Client: The target is a bacterial BrnT family toxin: MDFEWDEKKELANKKKHGVSFLEASEVFADELSSCVRDPDHSDEEERFLLFGASLKGNFLVVSFTERLETIRIISARPMTRLERNTYEQ
The starting nanobody, numbered sequentially, is: QVQLQESGGGLVQAGGSLRLSCAASGTSVSRNKMGWYRQAPGKEREFVATILRIGLTSYADSVKGRFTISRDNAKNTVYLQMNSLKPEDTAVYYCAVPTDRGDDAAYWGQGTQVTVSS

The two are predicted to dock like this:
């Protein structure tokens, strides 16, 4: 499973949320992760949200899309308290 | 050329189950995101479920926990297992796959009718 991302977006995301896209990529190996489709108000490429844990145990929400041979990571952030409570049920 | 053929629809009582099939040709279900959509009379077509190329699945809130999308790569077929059916699930169900051309276009099947009686 190969990942790609925009380096400027990754730097901005890390500054804003404290999450690297490398750590975000670890969530794709979480067998307990949950995937939801991002609501489709946009004419843009279809996006998904992945809820899960990094190897360090941080609970993250990862925005991504599928490309032909890669997964493009768009953004990543910590789960809110409400999201974590739902995920841990 | 890509062709998708849905089957398995029918009339079923509320609480019942159906399994829909989408047989694909001209494309590989294992190499593409595959989706199920539905359209009730007088309504816009709505998302039901998808299975990503990498195998992750996603569902509309209205069907989560009741419907399961899966695929059989050997038969080049995608399935939608529908349990605990409700009258509001009544619709024509379509399967879809994105084109290779990099636009937002998708190939659609002809649809299969699902009718859930109360």
């Amino acid at each position: 499973m190969d990942f790609e991302w925009d380096e400027k977006k990754e730097l901005a995301n890390k500054k804003k949320h404290g999450v690297s896209f490398l750590e975000a990529s670890e969530v794709f190996a979480d067998e307990l992760s949950s995937c939801v489709r991002d609501p489709d108000h946009s004419d843009e490429e279809e996006r998904f949200l992945l809820f899960g844990a990094s190897l360090k145990g941080n609970f993250l929400v990862v925005s991504f899309t599928e490309r032909l041979e890669t997964i493009r990571i768009i953004s990543a952030r910590p789960m809110t308290r409400l999201e974590r409570n739902t995920y841990e049920q | 050329q890509v062709q998708l053929q849905e089957s398995g629809g029918g009339l079923v009582q509320a609480g019942g189950s159906l399994r829909l099939s989408c047989a694909a040709s001209g494309t590989s279900v294992s190499r593409n995101k595959m989706g199920w959509y539905r359209q009730a009379p007088g309504k816009e077509r709505e998302f039901v479920a998808t299975i990503l190329r990498i195998g992750l699945t996603s569902y509309a809130d209205s069907v989560k926990g009741r419907f399961t999308i899966s695929r059989d790569n050997a038969k080049n077929t995608v399935y939608l297992q529908m349990n605990s059916l409700k009258p509001e699930d009544t619709a024509v169900y379509y399967c879809a796959v994105p084109t290779d051309r990099g636009d937002d276009a998708a190939y659609w099947g002809q649809g299969t009718q699902v009718t859930v009686s109360s």

Consultant: All structures and outcomes here are computed, with no experiment behind them.

Client: The first round is K33R+D104S. The binder's K33, in CDR1, forms a salt bridge with target E46 and touches F48; D104, in CDR3, grazes target D43. Is predicted affinity left intact?

Consultant: Yes, it is about the same. Arginine keeps the positive charge and lysine's contacts, while S104 has no lasting partner. The starting sequence remains the working design.

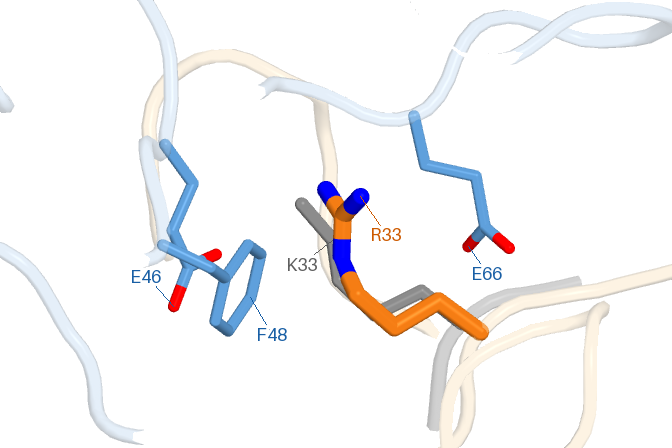
K33R near target E46, F48 and E66, with the old side chain gray, the new one orange and target residues blue. Here and below, any dashes link polar atoms that lie close in one sampled model; a bond that most other predictions lack is treated as absent in the text.

Client: Does K33R alone, at that same contact with target E46 and F48, sacrifice predicted binding strength?

Consultant: No, strength is roughly preserved. R33 touches both without the salt bridge, and binder R53 loses a hydrogen bond to target L68's backbone. Neither bond seems essential, but the substitution is not adopted.

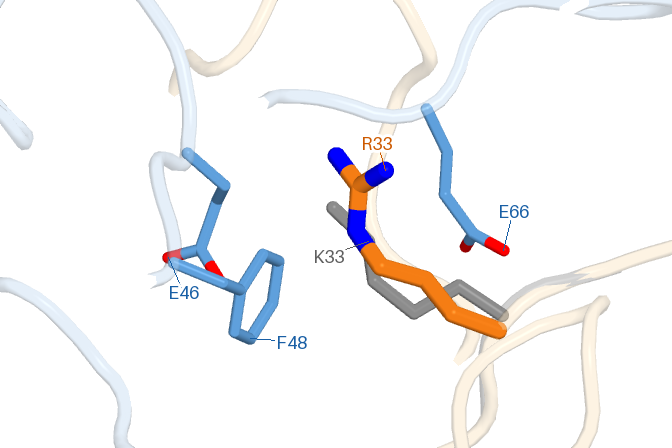
K33R alone, with target E46, F48 and E66.

Client: L56 in CDR2 rests against target F28 and C35. Does L56A raise, lower or preserve modelled binding?

Consultant: It lowers it sharply, leaving no reliable bound arrangement. Alanine is probably too short to cover this hydrophobic patch.

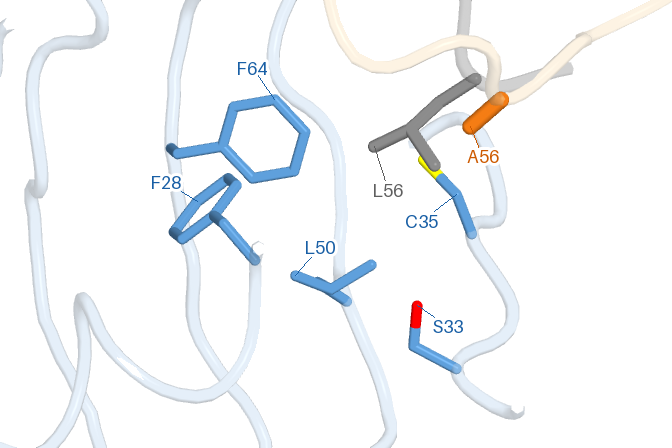
L56A with target F28, C35, L50 and F64.

Client: Also in CDR2, L52 contacts target F48, F64 and E66, while T57 brushes C35. Does predicted binding rise after L52A+T57S?

Consultant: No, it falls steeply, and the binder cannot be placed with confidence. Lost leucine contact with the aromatic rings is a plausible cause, though the substitutions are not separated.

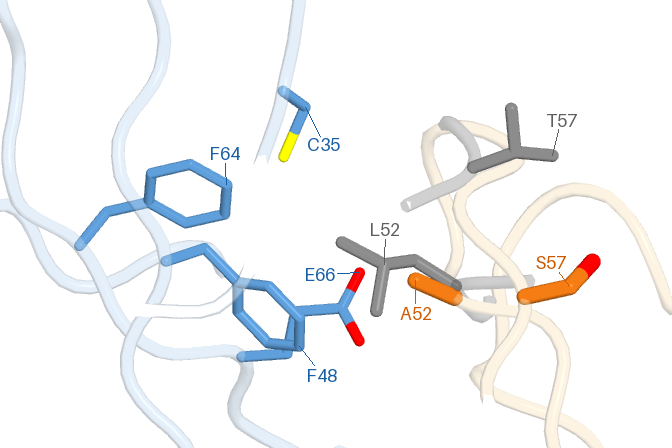
L52A+T57S with target C35, F48, F64 and E66.

Client: Would L52G, removing that side chain from target F48, F64 and E66, be worth keeping for predicted binding?

Consultant: No, binding declines severely, again without a convincing complex. Changing L52 alone is enough, presumably because glycine leaves a gap and loosens the loop.

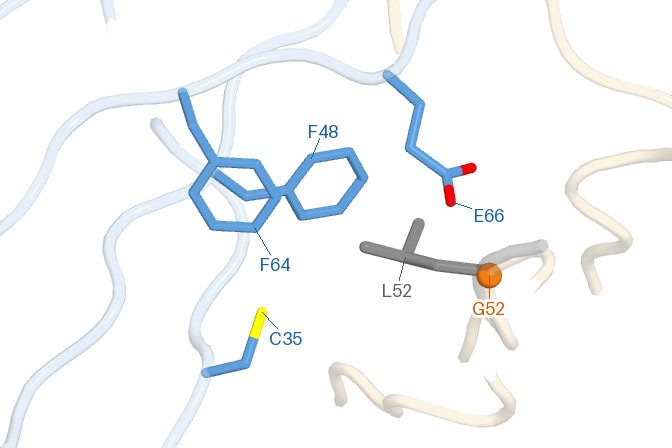
L52G laid onto the earlier pose, with target C35, F48, F64 and E66.

Client: In CDR3, G102 has no stable target contact and D104 only skims target D43. Does G102P+D104N leave predicted affinity intact?

Consultant: Affinity actually increases, making this the working design. P102 lies against target E45 and E46, while N104 has no steady partner. Binder D100 gains a backbone-to-backbone hydrogen bond with target E46, and binder D103 a salt bridge with target R37. Proline may stiffen the loop, and asparagine removes a negative charge near an acidic surface; either could help.

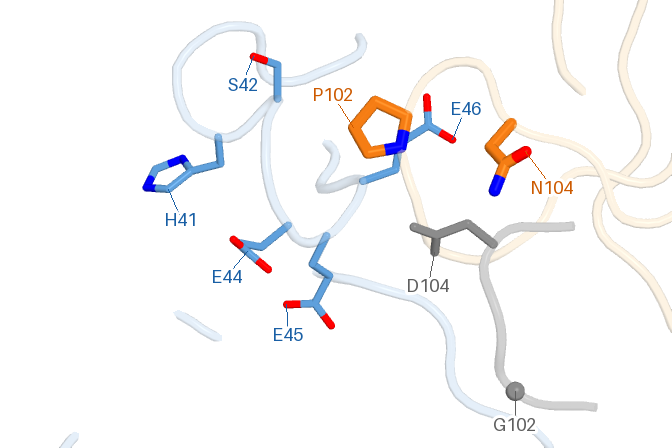
G102P+D104N near target H41, S42, E44, E45 and E46, with the old binder laid onto the new pose.

Client: Binder L56 now touches target F28, C35, L50 and F64. Does L56N sacrifice modelled strength?

Consultant: Yes, heavily, and no dependable binding mode emerges. Asparagine is close to leucine in size but polar, so together with alanine it suggests a need for hydrophobic bulk.

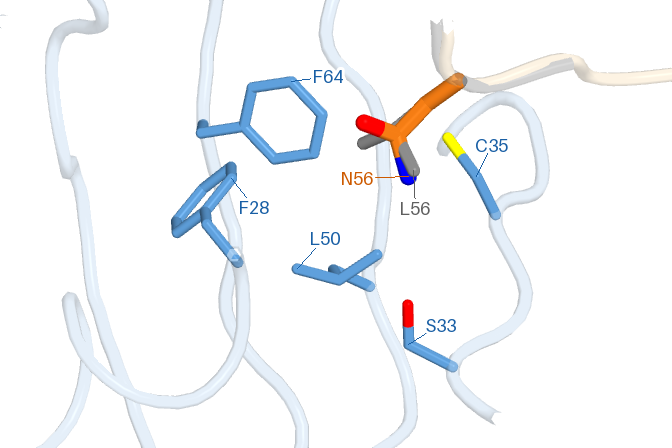
L56N with target F28, C35, L50 and F64.

Client: T99 in CDR3 makes no consistent target contact. Does T99R raise, lower or preserve predicted binding?

Consultant: It lowers it greatly, and the binder's placement becomes uncertain. The contacts do not explain this; a long, charged side chain might disturb the loop's shape.

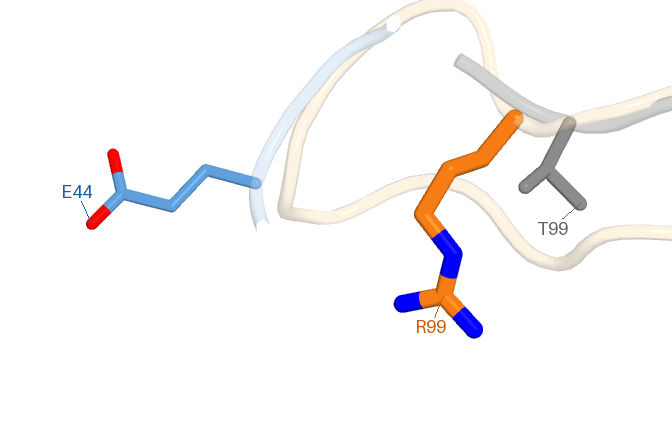
T99R with target E44.

Client: I54 in CDR2 touches target M1, F28 and I71, and its backbone hydrogen-bonds to E66. Does computed binding rise after I54H?

Consultant: No, it falls. H54 keeps the backbone bond, adds a hydrogen bond to E66 and touches T70 and I71, but leaves M1 and F28. Binder S58 gains a bond to target C35's backbone, while binder R53 loses its bond to L68 and P102 its contact with E45. The new polar bonds apparently cannot make up for the lost hydrophobic contact.

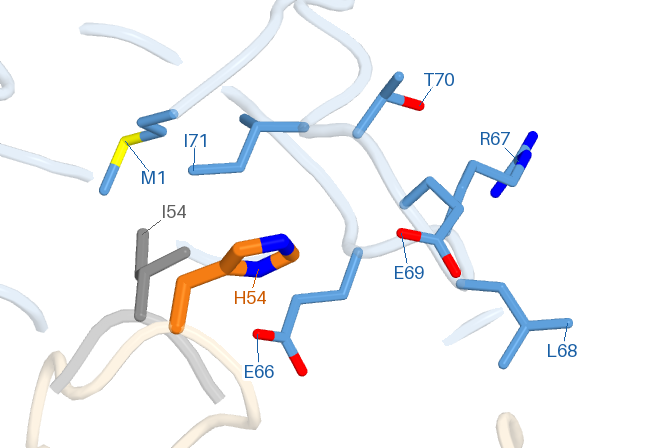
I54H with target M1, E66, T70 and I71.

Client: Binder S58, in CDR2, touches target V36, and P102 lies against target E45 and E46. Would S58F+P102H be worth keeping for predicted binding?

Consultant: No, binding declines drastically, with no trustworthy complex. Phenylalanine could crowd the target's strand, or histidine could unsettle CDR3; this round cannot distinguish them.

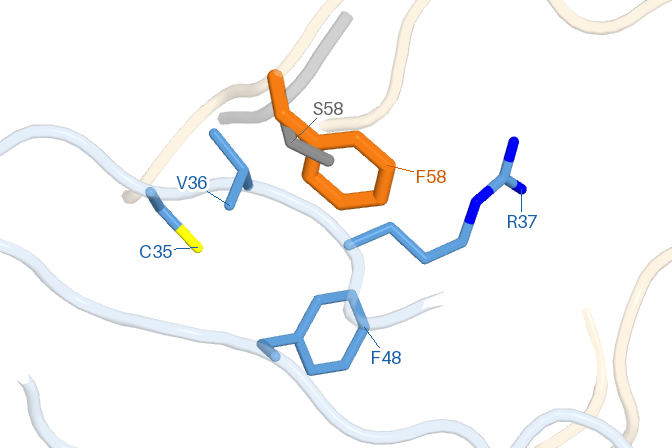
S58F with target C35, V36, R37 and F48.

Client: P102G+A105Y replaces the proline on target E45 and E46, plus a CDR3 alanine with no regular contact. Is predicted affinity left intact?

Consultant: No, it drops. Y105 hydrogen-bonds to target E46, but G102 loses proline's contacts, and binder D100 and D103 lose their bonds to target E46 and R37. Those bonds arrive and leave with proline, suggesting that it organizes the loop, although it never changes alone.

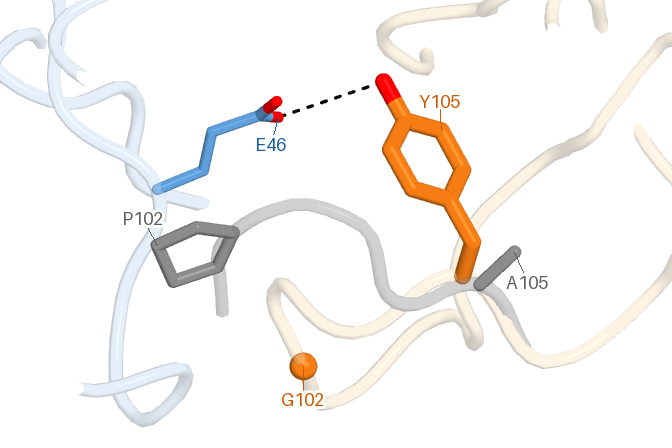
P102G+A105Y near target E46, with the old binder laid onto the new pose.

Client: Binder K33 pairs with target E46, and S58 touches target V36. Does K33R+S58T sacrifice predicted strength?

Consultant: No, strength improves, and both enter the working design. R33 touches target F48 and forms its salt bridge with E66 instead. T58 reaches C35, V36 and F48, while binder R53 loses its bond to target L68. Threonine's extra methyl may fill a small space. K33R alone is neutral earlier, but with a different CDR3, so the credit remains uncertain.

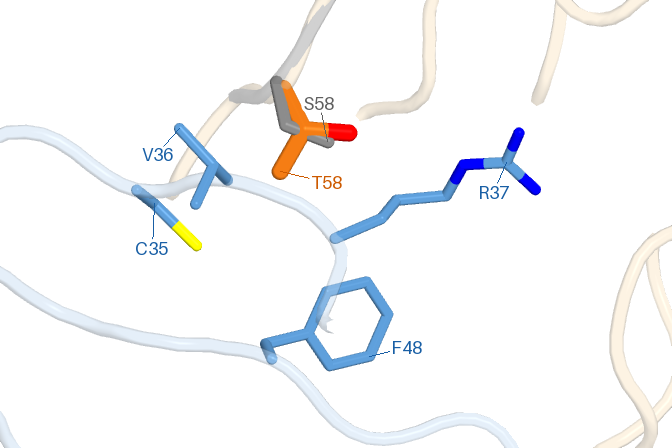
S58T with target C35, V36, R37 and F48.

Client: R53 in CDR2 holds target E66 through a backbone hydrogen bond, close contact and a salt bridge. Does R53G raise, lower or preserve modelled binding?

Consultant: It lowers it by a wide margin. G53 retains only the backbone bond, and new bonds from binder R33 to target E66's backbone, and from T58 to the C35 and R37 backbones, do not compensate. Losing arginine's contact and charge probably matters, as may glycine's flexibility.

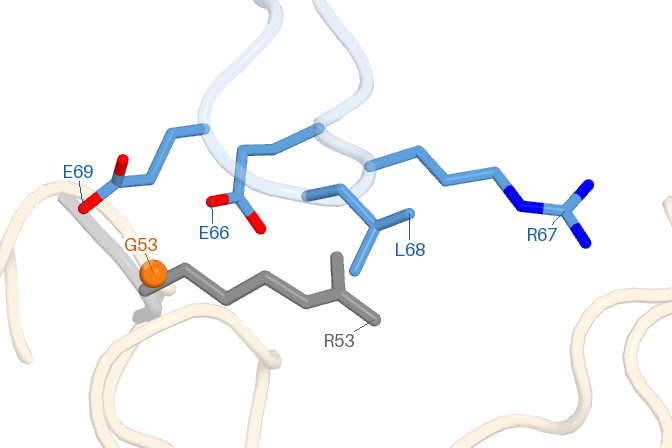
R53G with target E66, R67, L68 and E69.

Client: P98 in CDR3 has no persistent target contact. Does predicted binding rise after P98L?

Consultant: Yes, it rises, and L98 joins the working design, though it has no steady target contact either. Binder T58 gains contact with target R37, and I54 loses target M1. These shifts hardly explain the gain; an indirect effect on loop shape is possible.

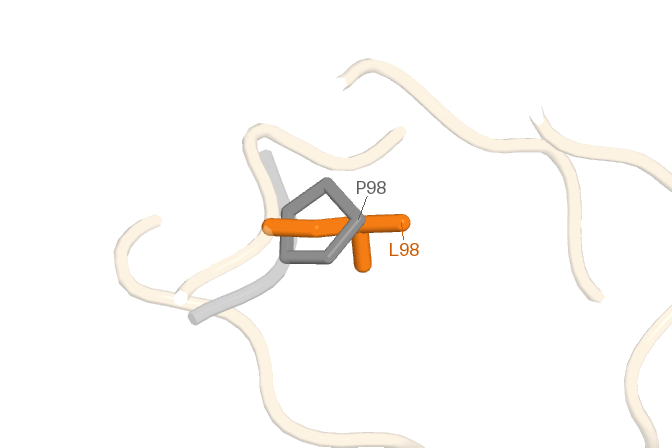
P98L, with no target residue close enough to draw.

Client: Binder L52 sits against target F48, F64 and E66, and D100 shares a backbone hydrogen bond with target E46. Would L52A+D100S be worth keeping for predicted binding?

Consultant: No, binding declines steeply, and the complex is left unresolved. Serine could in principle make the same backbone bond, so shortening L52 is the likelier cause, though it is not isolated here.

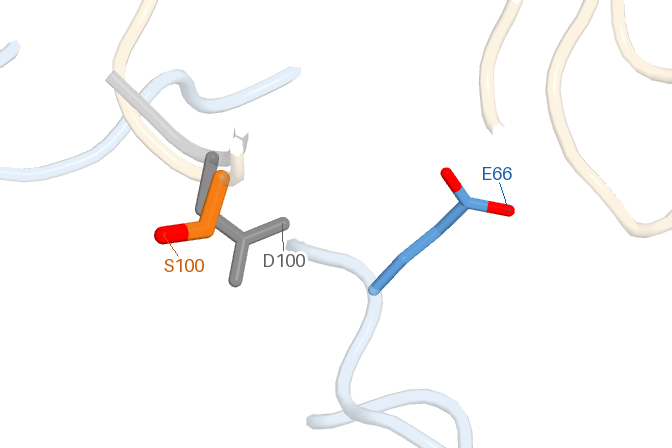
D100S laid onto the earlier pose, with target E66.

Client: Does L52W, replacing the leucine against target F48, F64 and E66, leave predicted affinity intact?

Consultant: No, affinity drops sharply, with no credible fit. Tryptophan is hydrophobic but probably too large. Given the alanine and glycine results, this site seems selective for size.

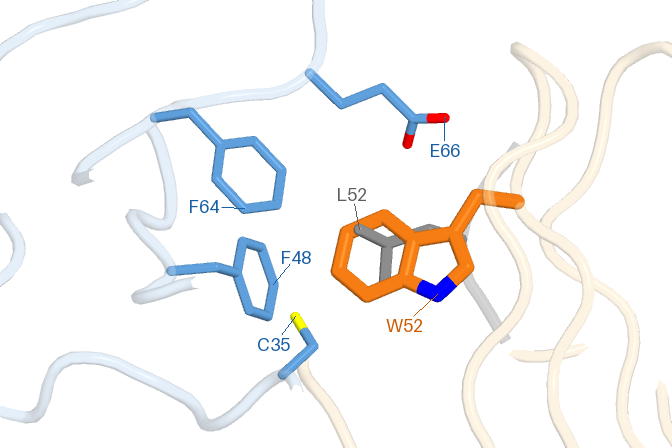
L52W with target C35, F48, F64 and E66.

Client: Binder L52 touches target F48, F64 and E66, and T58 touches C35, V36, R37 and F48. Does L52I+T58D sacrifice predicted strength?

Consultant: Yes, a great deal. I52 keeps leucine's partners. D58 touches V36 and R37 and hydrogen-bonds to R37's backbone, but loses C35 and F48, while binder L56 loses target F28. A charge beside hydrophobic residues may be costly, though isoleucine's branching could also contribute.

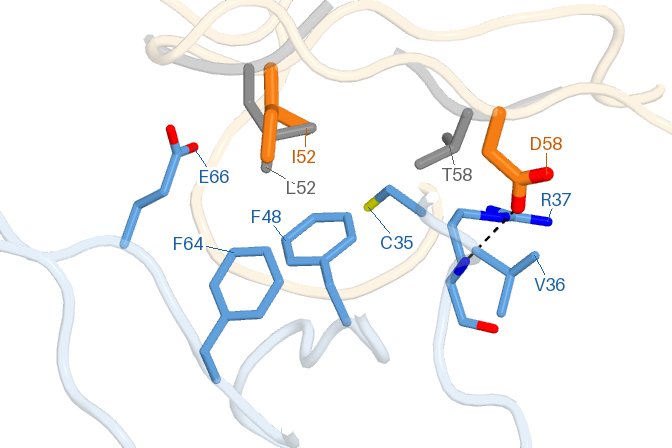
L52I+T58D with target C35, V36, R37, F48, F64 and E66.

Client: Which design is best overall?

Consultant: The working design carrying K33R+S58T+P98L+G102P+D104N, predicted to bind far better than the start, with a confidently modelled interface: QVQLQESGGGLVQAGGSLRLSCAASGTSVSRNRMGWYRQAPGKEREFVATILRIGLTTYADSVKGRFTISRDNAKNTVYLQMNSLKPEDTAVYYCAVLTDRPDNAAYWGQGTQVTVSS

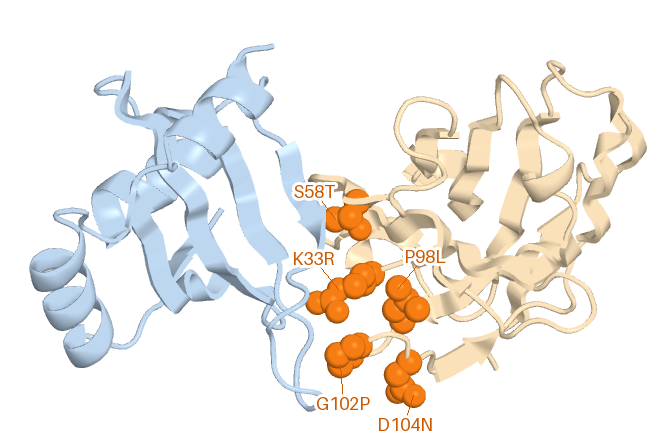
The final complex, with the target pale blue, the binder pale orange and side chains that differ from the start as orange spheres.

Client: What does this target want from a binder?

Consultant: The predictions favor a closely fitted hydrophobic CDR2: leucine at 52 against target F48 and F64, isoleucine at 54 against F28 and I71, and leucine at 56 against F28, C35, L50 and F64. Small threonine at 58 suits the target strand from C35 to R37, where framework F47 also meets R37.

Around that core, they favor arginines at binder 33 and 53 beside target E66, which also bonds to the backbone of binder 53 and 54. In CDR3, they favor proline at 102 against target H41, D43, E45 and E46, with binder D100 bonding to E46's backbone and D103 pairing with target R37. Leucine at 98 helps for unclear reasons.

They disfavor shrinking or greatly enlarging binder 52, shrinking 56, polar replacements at 54 or 56, glycine at 53 and arginine at 99. Bulk or negative charge at 58 and removing P102 also look risky, although that evidence comes only from paired substitutions.